The target is a DUF4878 domain-containing protein from an unclassified Campylobacter, possibly just one domain of it: MKKLLSFATLAIMFVACGSDTPDVVVKKCYNAFFEGDAKQFAKCFYFQSEDERREYTKRLTEDLSYIKTKIVEKGGIKSIETNILDISESKAKVSSVITHNNGRTENHKMNLTKINNTWYMDEKF

The starting binder is a 118-residue nanobody: QVQLQESGGGLVQAGGSLRLSCAASGYSISIYNIGWYRQAPGKEREFVAAIGRGGNTKYADSVKGRFTISRDNAKNTVYLQMNSLKPEDTAVYYCAALPPGLPYGIYWGQGTQVTVSS

The site combines helical residues (F33, F41 and a stretch from E52 to K70) with two loop segments, F45 to Q48 and E123 to F125. It mixes acidic side chains with aromatic and aliphatic ones. Numbering runs sequentially along each chain, without an antibody scheme.

All structures and effects on binding here are computed from structure predictions, not measured. Each round alters the best design so far, called the template. The first template is the starting nanobody, which has no reliably predicted position on the target.

## Round 1: G52→T

G52 lies in the binder's CDR2, with no contacts that can be assigned yet. Threonine is predicted to be neutral. The nanobody still lacks a well-defined placement, and the template keeps glycine.

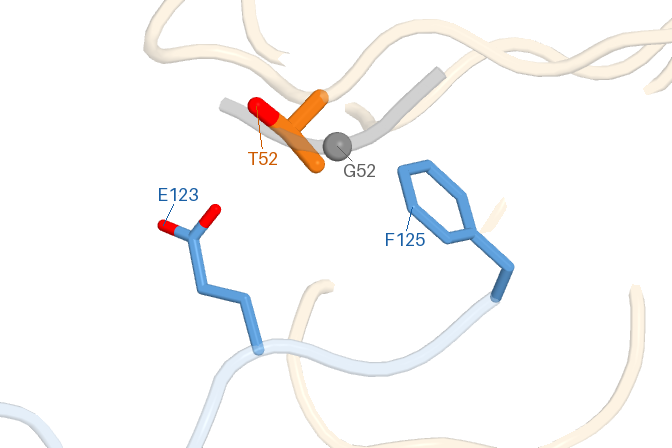
G52→T near target E123 and F125, with the old side chain in gray, the new one in orange and target residues in blue. These views use one predicted model apiece and draw its polar contacts as dashes; the text goes by what most predictions agree on, which may be fewer bonds.

## Round 2: G54→R

G54, also in CDR2, likewise has no known partner. Arginine is predicted to improve binding and joins the template. It forms a salt bridge with target E123, so a positive charge may help settle the loop against this acidic surface.

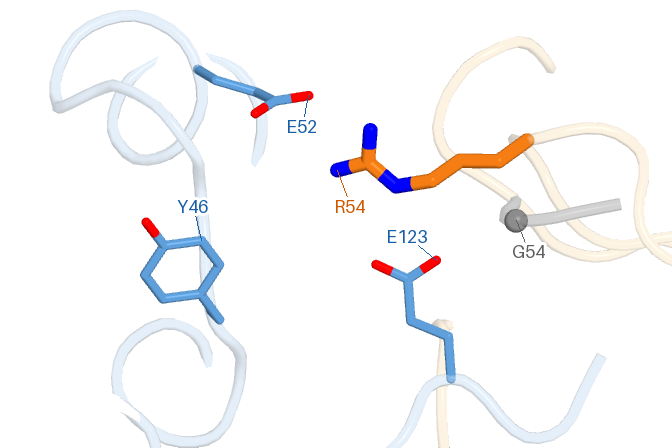
G54→R with target Y46, E52 and E123.

## Round 3: G105→R

G105, in CDR3, makes no consistent contact with the target. With arginine, computed binding goes up, and the change is kept.

R105 forms a salt bridge with target D63 and rests against Y66, plausibly using both its charge and its long stem. The nanobody also shifts, bringing binder I31 against target E52 and E55 while giving up some other contacts, so the benefit may extend beyond one residue.

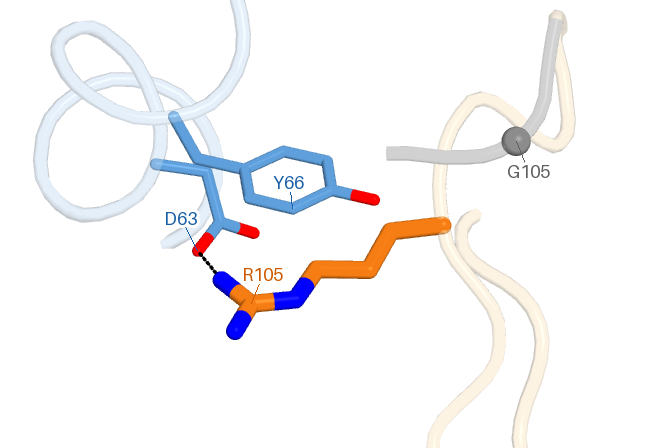
G105→R with target D63 and Y66.

## Round 4: L98→N

L98 is another CDR3 residue without a regular target partner. Asparagine is predicted to impair binding, so leucine stays.

N98 only grazes target K124 and F125. The binder moves, losing hydrogen bonds from its N33 to target E123 and between the backbones of its G101 and target K124, though others form. The effect may be indirect, through the shape of the loop.

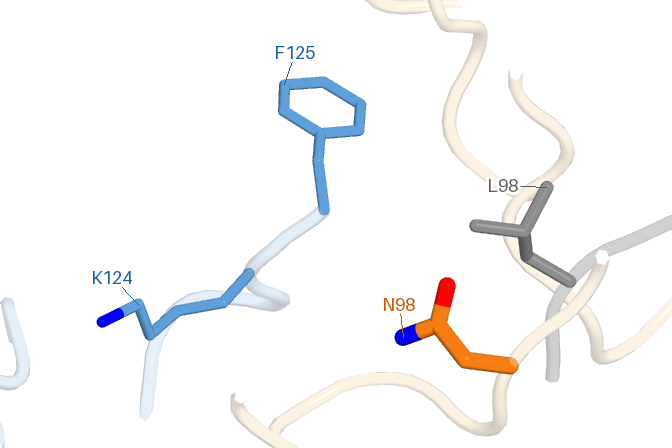
L98→N with target K124 and F125.

## Round 5: I31→V

I31, in CDR1, lies against target E52, E55, Y56 and R59. Predicted binding is weaker with valine, and the template is unchanged.

V31 picks up target F47 but loses R59, and three hydrogen bonds from CDR3 disappear. Isoleucine's extra carbon may help seat the binder along this helix.

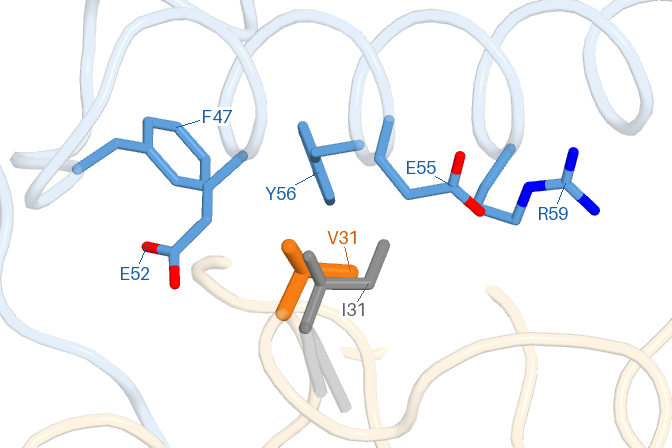
I31→V with target F47, E52, E55, Y56 and R59.

## Round 6: R53→Y

R53, in CDR2, forms salt bridges with target E52 and E123, packs against F47 and hydrogen-bonds to the backbone of Y46. Tyrosine is predicted to weaken binding sharply and is rejected.

Only the bond to Y46 survives, and the nanobody changes position. A neutral ring cannot balance two glutamates, which probably explains much of the loss.

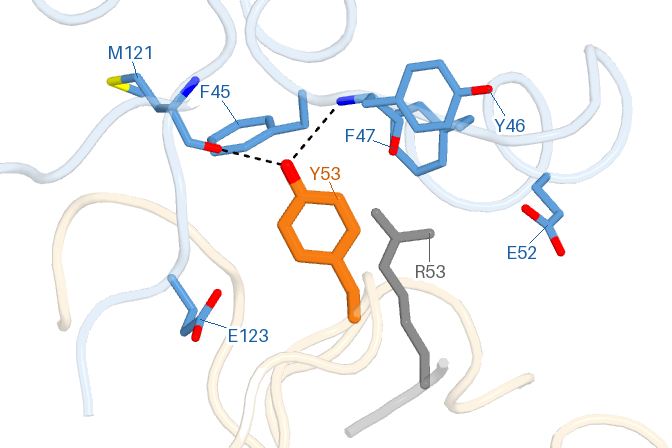
R53→Y with target F45, Y46, F47, E52, M121 and E123.

## Round 7: Y27→W

Y27, in CDR1, leans on target R59 and hydrogen-bonds to E62. Tryptophan is predicted to be beneficial and enters the template.

W27 itself just brushes target E55 and R59. Its neighbors gain hydrogen bonds, from binder S28 to target E55 and from binder S30 to target E52, so the larger ring may work by repositioning CDR1.

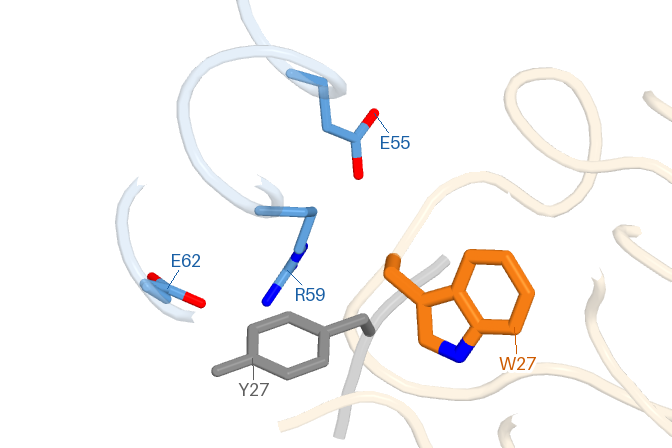
Y27→W with target E55, R59 and E62.

## Round 8: L102→M

L102, in CDR3, sits on a hydrophobic patch made of target F33, L60 and I67. Methionine leaves computed binding about level, so leucine remains. M102 keeps L60 and I67 but loses F33, suggesting that the patch accepts either nonpolar side chain.

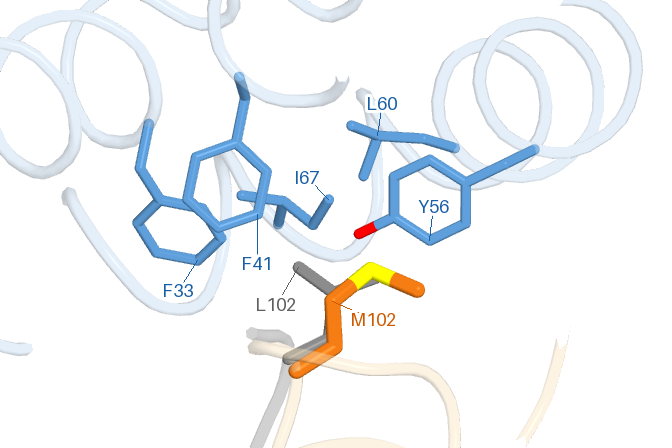
L102→M with target F33, F41, Y56, L60 and I67.

## Round 9: P99→L

P99, in CDR3, has no lasting contact with the target. With leucine, computed binding goes down, and proline stays.

L99 reaches target Y56 and R59, but the hydrogen bonds from binder S28 and S30 vanish. In this template, the added packing apparently fails to make up for disturbing CDR1.

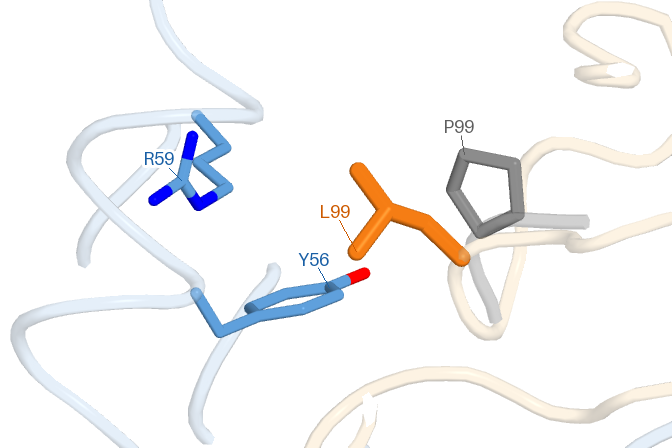
P99→L with target Y56 and R59.

## Round 10: L98→N

The template now carries W27, and its L98 still has no regular target partner. Asparagine is predicted to be strongly deleterious and is dropped.

N98 scarcely meets target K124. The binder shifts again, and its S28 and S30 lose side-chain hydrogen bonds to target E55 and E52, which again suggests an indirect effect.

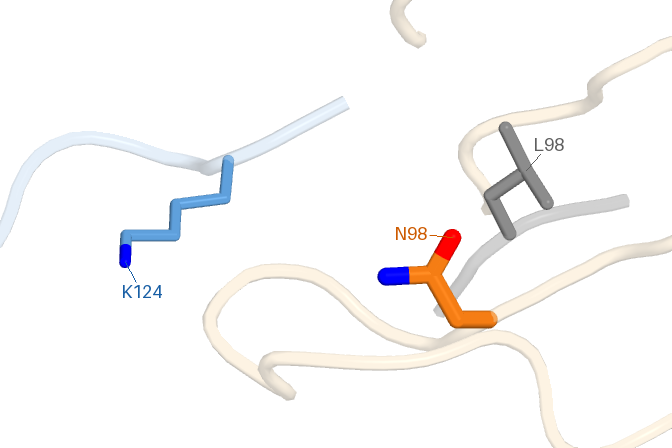
L98→N with target K124.

## Round 11: N33→F

Binder N33, in CDR1, hydrogen-bonds to target E123 and lies against F125. Phenylalanine is predicted to impair binding severely, so asparagine is retained.

The ring touches E123 but cannot donate a hydrogen bond to it. Binder Y32 and R53 also lose packing contacts, hinting that this spot suits a small polar residue.

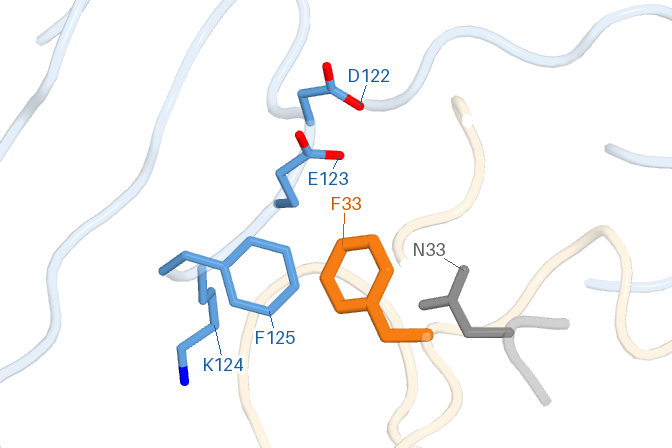
Binder N33→F with target D122, E123, K124 and F125.

## Round 12: I31→V

In the current template, I31 contacts target E52 and E55. Predicted binding is much weaker with valine, and isoleucine stays.

V31 keeps both partners and adds target Y56, but the hydrogen bonds from binder S28 and S30 are lost. As in round 5, the shorter side chain seems to alter how the surrounding loops sit.

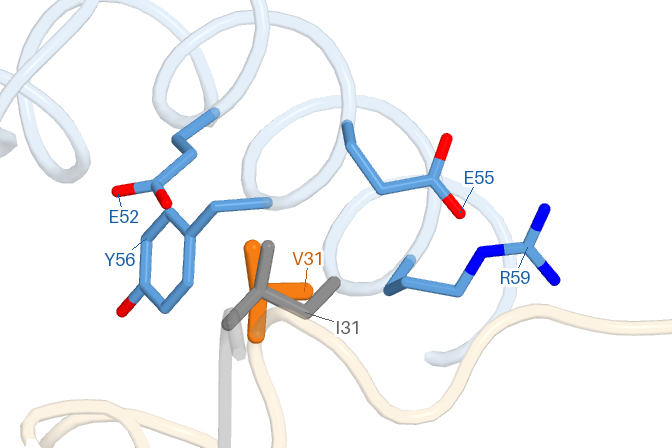
I31→V with target E52, E55, Y56 and R59.

## Round 13: W27→Y + L98→N + P99→L + L102→M

Going in, W27 skims target E55 and R59, L98 and P99 have no consistent partners, and L102 covers target F33, L60 and I67. Together, the four changes are predicted to strengthen binding, and all pass into the template.

The restored Y27 rests on target R59, while N98 has no regular contact. L99 lies across target Y56, R59 and L60, and M102 extends its patch to D63 and L64. The hydrogen bonds from binder S28 and S30 are gone, but binder I31 regains target Y56 and R59.

Taken singly, N98 and L99 were predicted to impair binding and M102 to be neutral. The combination may let CDR3 fit the helix more broadly, but no single change can be credited.

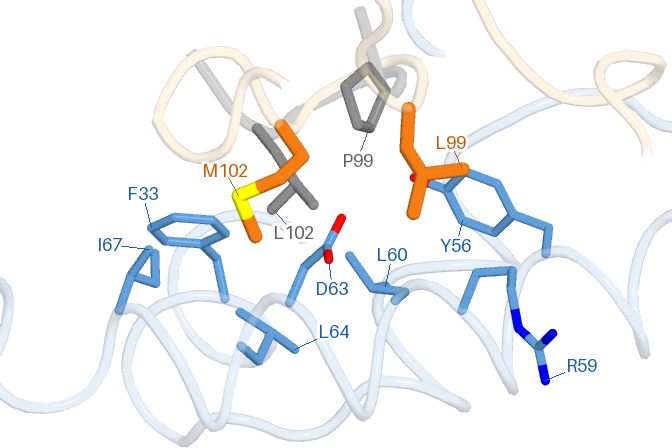
L102→M and P99→L with target F33, Y56, R59, L60, D63, L64 and I67.

## Round 14: G52→T

Binder G52 now makes glancing contact with target F125. Threonine is predicted to have little effect, so glycine stays. T52 meets target E123 while binder N56 loses F125, possibly an even trade.

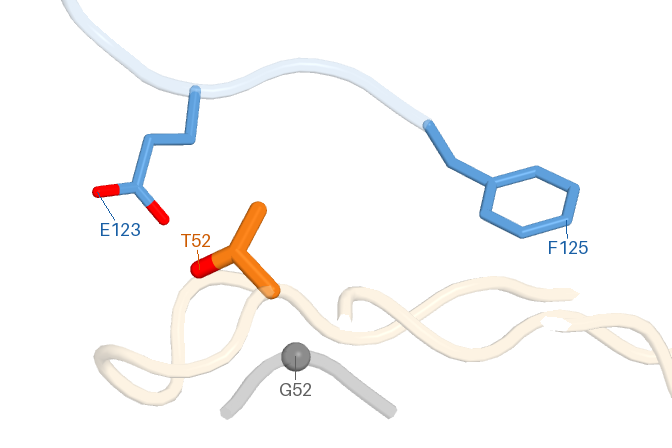
G52→T with target E123 and F125.

## Round 15: Y32→S

Y32, in CDR1, touches target R59 only lightly. With serine, computed binding falls steeply, and the change is discarded.

S32 has no stable partner, and target R59 trades its contact with binder I31 for a hydrogen bond to binder Y107. These contacts do not explain so large a drop, though the ring may support the binder's own loops.

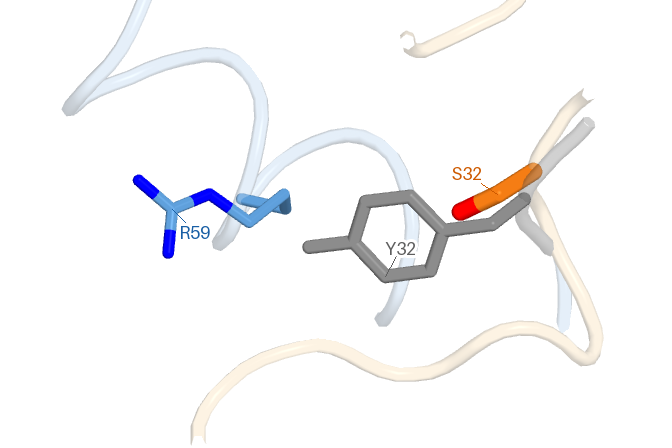
Y32→S with target R59.

## Round 16: Y104→F

Y104, in CDR3, packs against target F33 and I67. Phenylalanine is predicted to be neutral, and the template keeps tyrosine. F104 holds on to F33 but loses I67, so the hydroxyl appears dispensable here.

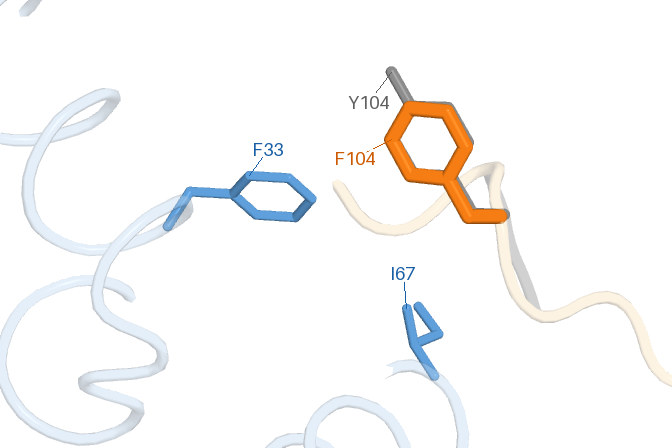
Y104→F with target F33 and I67.

## What the target wants

The best design is the template from round 13: QVQLQESGGGLVQAGGSLRLSCAASGYSISIYNIGWYRQAPGKEREFVAAIGRRGNTKYADSVKGRFTISRDNAKNTVYLQMNSLKPEDTAVYYCAANLPGMPYRIYWGQGTQVTVSS

It differs from the start by G54→R + L98→N + P99→L + L102→M + G105→R. Its interface is confidently modelled, and its predicted binding is far stronger.

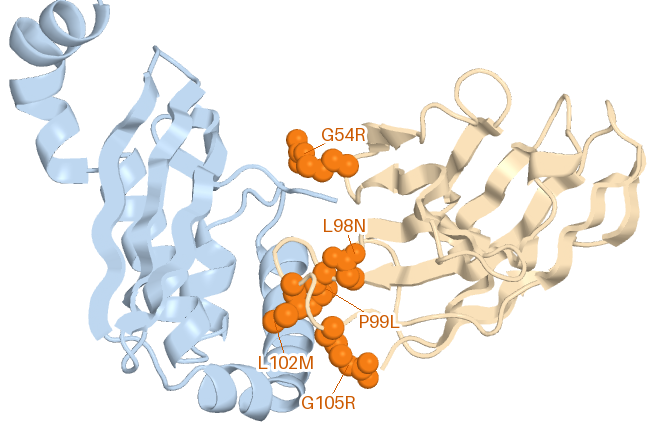
The final complex, with the target in pale blue, the binder in pale orange and side chains that differ from the start as orange spheres.

The predictions favor arginine near the target's acidic residues, above all binder R53 between target E52 and E123. Binder R54 and R105 both arrive with salt bridges, though in the final model they simply pack, R54 against target Y46 and R105 against target D63 and Y66.

Along the target's helical face, they favor nonpolar coverage: binder I31 and L99 over Y56 and R59, and M102 with an aromatic residue at 104 over F33 and I67. Binder N33 suits the target's E123 to F125 loop, and binder Y32 matters despite its slight contact.

They disfavor swapping binder R53 for tyrosine, shortening I31, shrinking Y32 or putting a bulky ring at binder position 33. N98 and L99 are best not introduced singly, since they are favored only in the combination with Y27 and M102.